# Reading a minibinder interface on a Fusarium kinase domain

The target, a protein kinase domain-containing protein from Fusarium: MARTVRNKPTLATTYRTATGPRNVPLTDPQGHRLQSPIEIGGVSVYSRDANSVVFIPSCRFWTDGEEDDEPDASWREESQAFNCFKTSYAYNMIGEEHPRIVPVVRILGQDAWTGLPILPKPSGGSLENFLERHGDQLYAARSDVSSPPTRIKPEFLPLAYQWSLQLLSALSFLHSHNIAYGELLDANCWLSEPSLSVALAGFLGSDFSDSASGRNLPGIFFSGYEFSPASLPFERAISVPTAQTDMFMFGRLVYEIMTSYIPGYGIGRDWGETQRLMREQDWLPDLEDEFMGEILHKCWKFEYEEIEELQSEVQSFVESRGWTIRGDELEGLDIDSIRQQLEVRE

The starting design, a 91-residue minibinder: KYKNLRHAQSDAKPLLQFVKLKLESGELSFDEVVERMANFIRAVFKKFGATEKGEEKVKELKDFAKKNKSFTRLAHLLADLVLHFVAKKDQ

The target site offers aromatic side chains on loops (F61, W62, F222, Y225, F234, Y265) and helices (W75, W271), along with acidic residues such as E78, E183, D186 and E256. The binder meets it mainly through helices 1 and 4, with help from helix 2 and its N-terminal loop.

All structures and binding effects here are computed, and none is an experimental observation. Each trial edits the binder and is compared with the current lead, initially the starting design.

## Trial 1

Q: Binder Y2 lies against target Y261, I262 and Y265, A79 rests on target F222 and Y225, and V82 has no steady partner. What does Y2M/A79S/V82G do?

A: Predicted affinity is far lower, and the edits are dropped. The complex cannot be modelled confidently, so there are no new contacts to read. Losing an aromatic ring, putting a hydroxyl against a nonpolar patch and loosening helix 4 with glycine could each contribute.

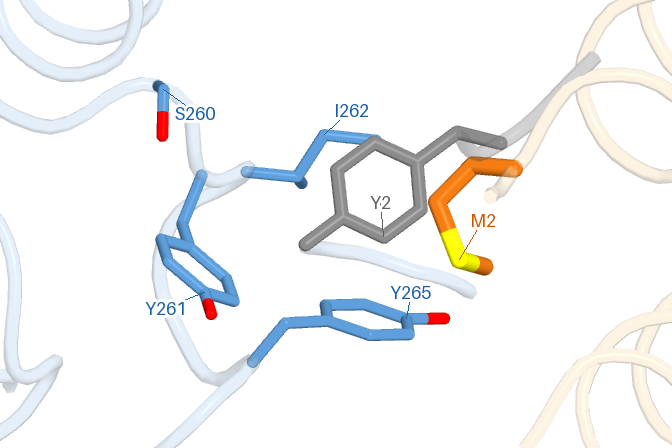
The Y2M site with target S260, Y261, I262 and Y265, showing the old side chain in gray, the new in orange and target residues in blue. Dashes in these pictures mark polar contacts in a single prediction; the discussion ignores those that don't recur across predictions.

## Trial 2

Q: Binder Q17 hydrogen-bonds to target S79, and K22 forms a salt bridge with target E78. How does Q17Y/K22A fare?

A: The pair lowers predicted affinity and is set aside. Y17 leans on target I220, A22 has no steady partner, and binder P14 loses its backbone hydrogen bond to target S79. The new packing probably fails to repay the lost polar contacts.

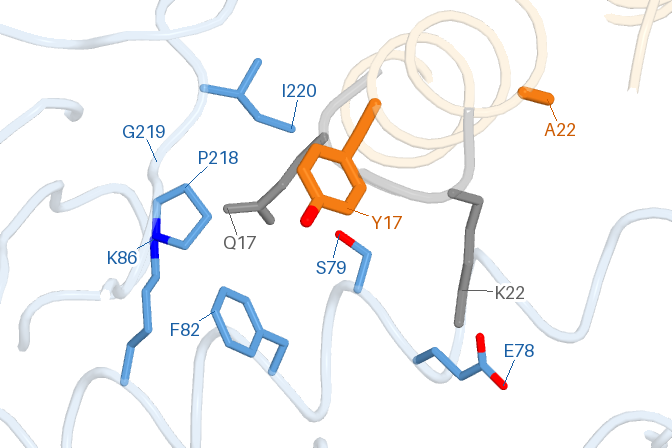
Q17Y/K22A near target E78, S79, F82 and I220.

## Trial 3

Q: Binder F40 touches target F61, while A79 sits on target F222 and Y225. What follows from F40Y/A79F?

A: Predicted affinity is about the same, so the lead stands. Y40 keeps target F61 and adds a backbone hydrogen bond to E70, while F79 keeps its neighbours and reaches target I238. Extra contacts need not bring a gain.

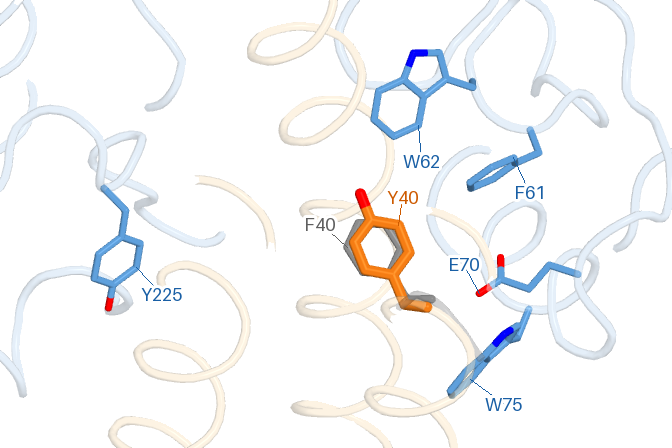
F40Y with target F61, W62, E70 and W75.

## Trial 4

Q: Binder F40 still meets target F61, and H76 lies against target F234. What about F40Y/H76L?

A: Predicted affinity is higher, and this becomes the current lead. Y40 only grazes target W62 and W75, while L76 contacts both F234 and A237. Leucine plausibly suits this nonpolar patch better than a polar imidazole, although neither edit is tested alone.

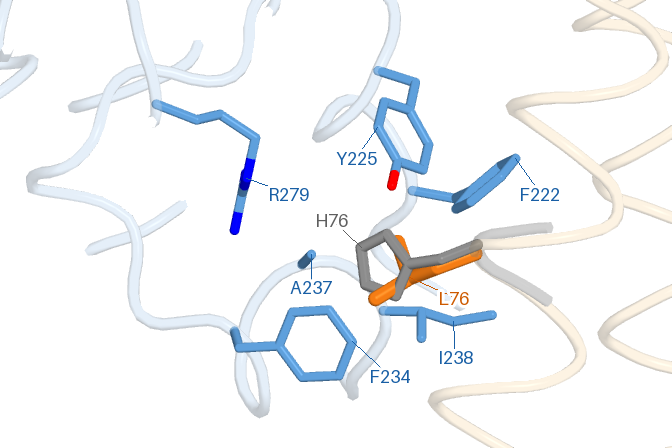
H76L among target F222, Y225, F234, A237 and I238.

## Trial 5

Q: Binder F48 contacts target W62, A75 contacts target I238, and L83 contacts target Y225 and W271. Where does F48I/A75N/L83P leave us?

A: With much lower predicted affinity, and the lead stays. No reliable bound arrangement emerges. Proline lacks the backbone NH that a helix needs, so it may disrupt helix 4, but the other two edits also alter nonpolar contacts.

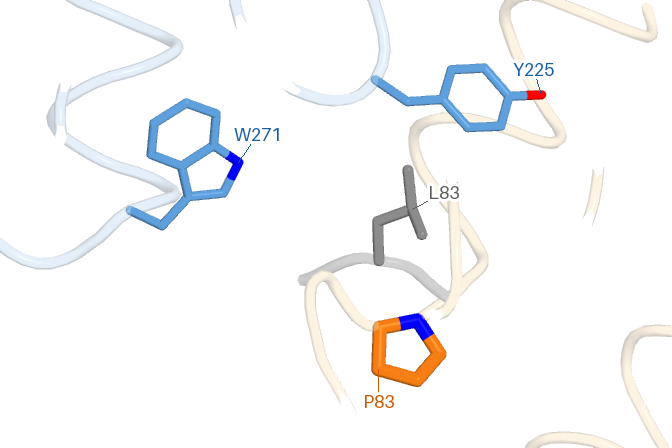
The L83P site beside target Y225 and W271.

## Trial 6

Q: Binder A79 rests on target F222 and Y225, and Q91 brushes target R269, D270 and W271. What is the effect of A79Y/Q91M?

A: Predicted affinity comes out lower, and neither edit is kept. Y79 touches the same rings as alanine, and M91 finds no lasting partner. Bulk alone is a weak explanation, since the trial 3 design tolerates phenylalanine at 79. The tyrosine hydroxyl or the terminal edit may be responsible.

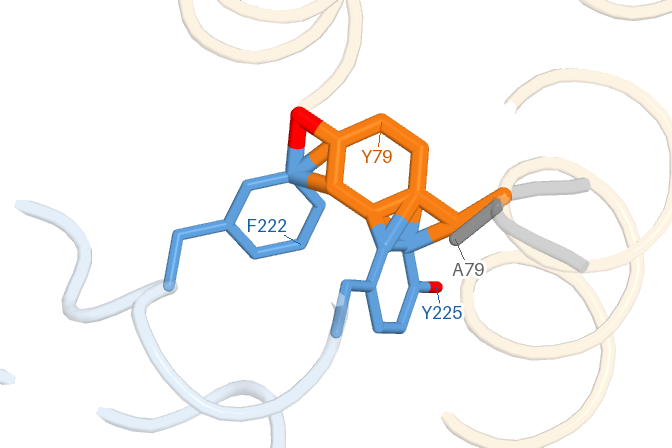
A79Y against target F222 and Y225.

## Trial 7

Q: Binder E32 has no steady target contact, and R73 lies along target F234. What happens with E32F/R73W?

A: Predicted affinity is far lower, so both are discarded. W73 still meets target F234, and F32 just skims W75. Elsewhere, binder N39 loses a hydrogen bond to target D72, and binder T72 leaves target I238. These shifts do not readily explain so large a fall.

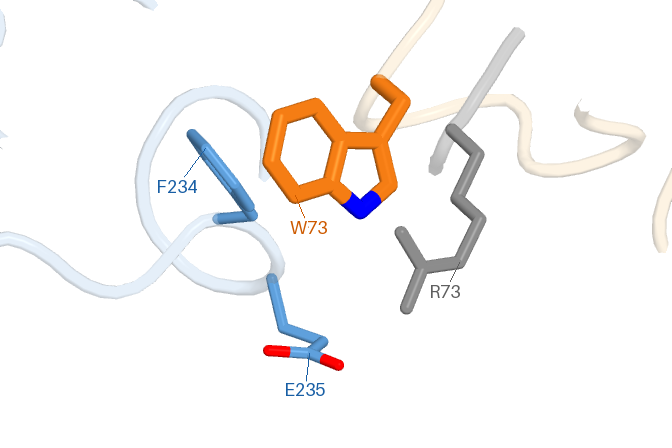
R73W beside target F234 and E235.

## Trial 8

Q: Binder Q9 touches target E226, Q17 now hydrogen-bonds to target N83 and the P218 backbone, and R36 forms a salt bridge with target D72. How does Q9F/Q17F/R36L compare?

A: It has lower predicted affinity and goes no further. F9 adds target F222, F17 settles against F82 and the P218–I220 stretch, and L36 hardly reaches D72. As in trial 2, hydrogen bonds and a salt bridge are traded for packing, apparently at a loss.

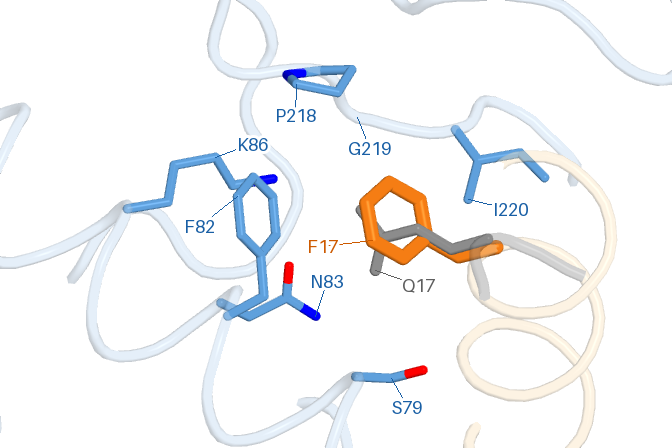
Q17F with target F82, N83, P218, G219 and I220.

## Trial 9

Q: Binder H7 grazes target W62, P14 touches target W75 and hydrogen-bonds through its backbone to S79, and H84 meets target W271. What does H7K/P14L/H84F bring?

A: Higher predicted affinity, making this the current lead. K7 lies against target W62. L14 retains proline's contacts and adds packing with target S79 and Q80, while F84 spans Y225, W271 and Q275. Binder K3 also gains a salt bridge to target E132. Fuller packing and a more regular helix 1 without proline are plausible reasons, but the credit cannot be divided.

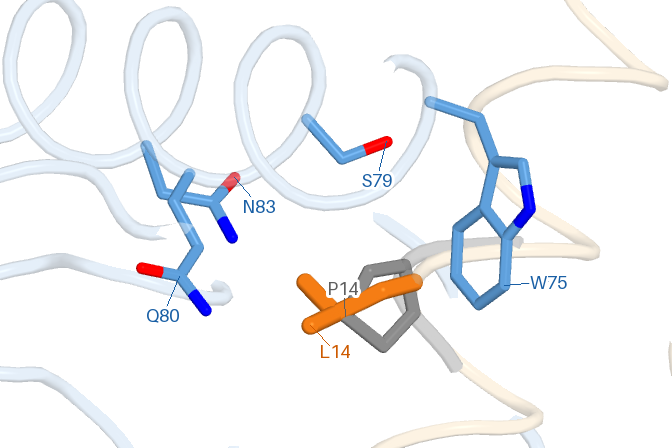
P14L with target W75, S79, Q80 and N83.

## Trial 10

Q: Binder S10 makes only glancing contact with target G42. Does S10T change anything?

A: Predicted affinity is higher, and T10 joins the current lead. Threonine fits against target G41 and F61, and binder K7 and D11 also pick up F61, though a few neighbouring contacts lapse. This edit stands alone, so the gain is its own. The added methyl group probably fills a small gap beside the target's ring.

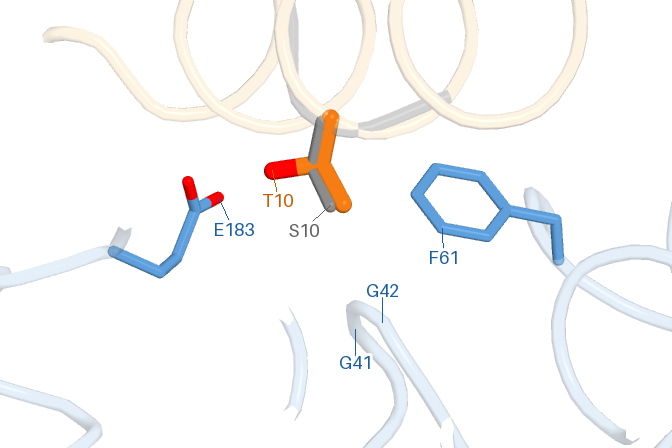
S10T near target G41, G42, F61 and E183.

## Trial 11

Q: Binder K13 forms a salt bridge with target E183 and lies on F222, while D80 lightly touches target Y225 and Q275. What comes of K13N/D80F?

A: Predicted affinity is lower, leaving the lead in place. N13 hydrogen-bonds to target E183, S223, Y225 and the F221 backbone, and F80 has no stable contact. Neutral hydrogen bonds may not replace the charge pair, though an unpartnered phenylalanine could also be costly.

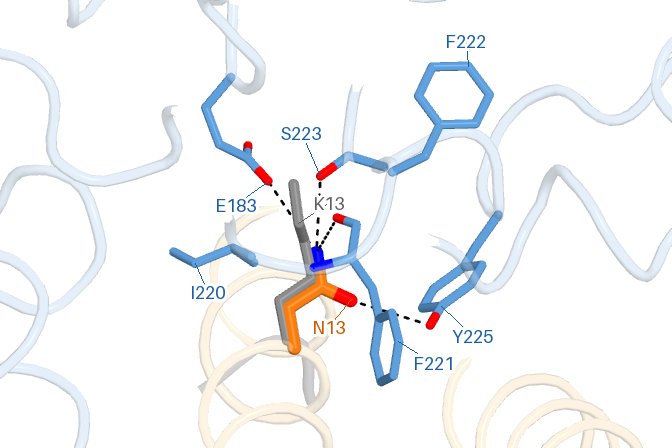
K13N with target E183, F221, F222, S223 and Y225.

## Trial 12

Q: Binder T10 sits against target G41 and F61. What does T10N do?

A: It lowers predicted affinity, so threonine stays. N10 only brushes target G41 and G42, and binder K7 loses its hold on target F61. Like serine, asparagine lacks a methyl group, which supports the idea that this spot favors a compact nonpolar contact.

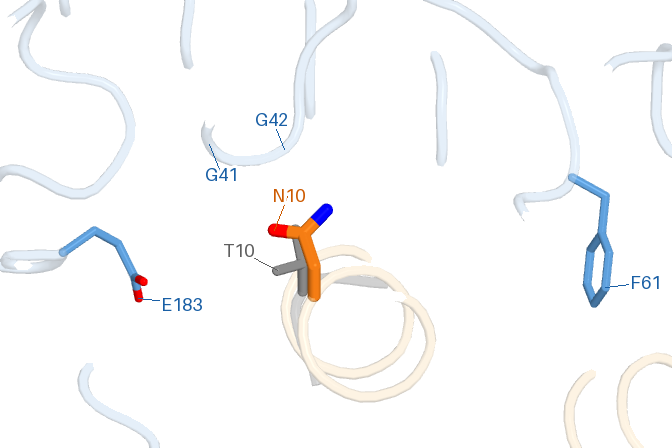
T10N near target G41, G42, F61 and E183.

## Trial 13

Q: Binder K47 lies against target W62. What is the result of K47R?

A: Predicted affinity is essentially unchanged, and lysine is retained. R47 keeps target W62 and adds a salt bridge to D64. The new pairing may be worth little because water competes for both charges.

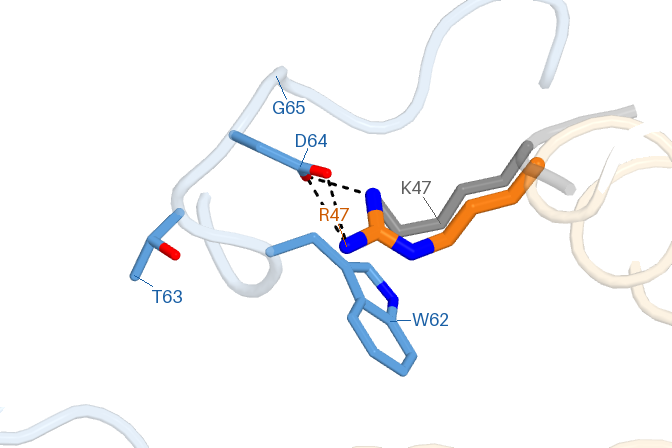
K47R beside target W62, T63, D64 and G65.

## Trial 14

Q: Binder F84 rests on target W271, and D90 has no steady partner. How does F84Q/D90G turn out?

A: Predicted affinity holds about level, and the edits are not adopted. Q84 touches and hydrogen-bonds to target Y225, while G90 remains unengaged. Binder K7 shifts from target F61 toward E39 and I40. An aromatic ring therefore seems dispensable at 84, a caution against crediting H84F for trial 9.

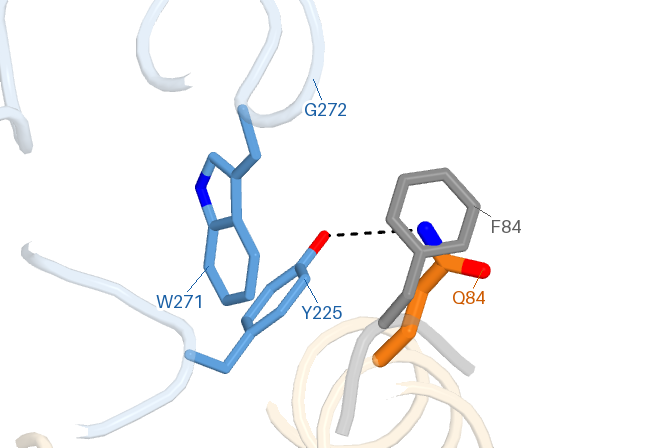
F84Q with target Y225, W271 and G272.

## Trial 15

Q: Binder K13 pairs with target E183 and touches F222. What about K13R?

A: There is no clear change in predicted affinity, and the lead keeps lysine. R13 preserves the salt bridge and lies against target E183 instead of F222. Together with trial 11, this suggests that positive charge matters more here than which residue supplies it.

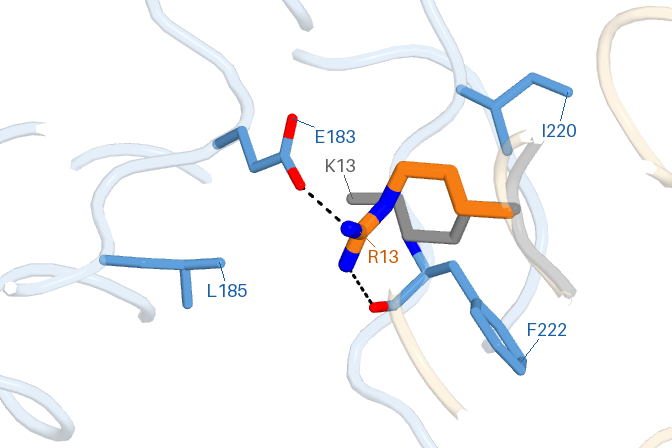
K13R with target E183, L185, I220 and F222.

## The best design

The lead from trial 10 is the best overall, carrying H7K/S10T/P14L/F40Y/H76L/H84F. Its predicted affinity is far higher than that of the start, and its interface is modelled confidently.

Its sequence: KYKNLRKAQTDAKLLLQFVKLKLESGELSFDEVVERMANYIRAVFKKFGATEKGEEKVKELKDFAKKNKSFTRLALLLADLVLFFVAKKDQ

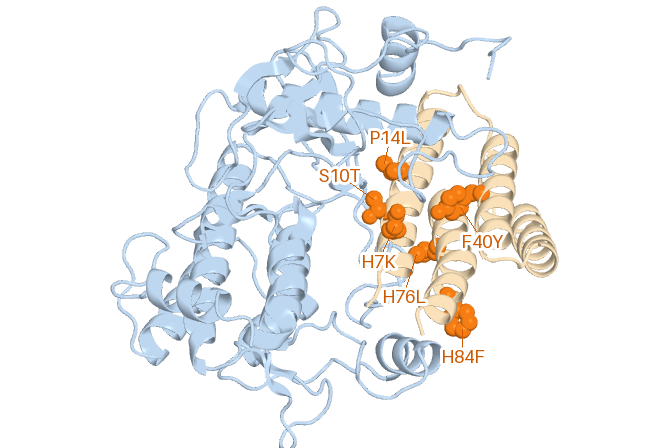
The whole final complex, with the target pale blue, the binder pale orange and side chains that differ from the start as orange spheres.

## What this target wants from a binder

The predictions favor nonpolar side chains fitted to the target's aromatic patches. On binder helix 1, T10 meets target G41 and F61, and L14, L15 and F18 gather around target W75. On helix 4, L76 meets target F234, A237 and I238, while A79 and L83 cover the F222/Y225 patch. Binder Y2 lies on target Y261, I262 and Y265. Among the gains, only threonine at 10 is isolated.

The favored design also answers the target's acids with positive charge: binder K3 with E132, R6 with D186 and E256, K13 with E183, and K22 with E78. Binder Q17 supplies hydrogen bonds to target S79 and N83, and D11 pairs with target R76. Lysine and arginine serve about equally at binder 13 and 47, and glutamine appears acceptable at 84.

The predictions disfavor serine or asparagine at 10. More tentatively, since the evidence comes from combined edits, they argue against aromatics at 17, losing the charge at 13 or 22, proline or glycine in the middle of helix 4, and large hydrophobic residues with little to touch.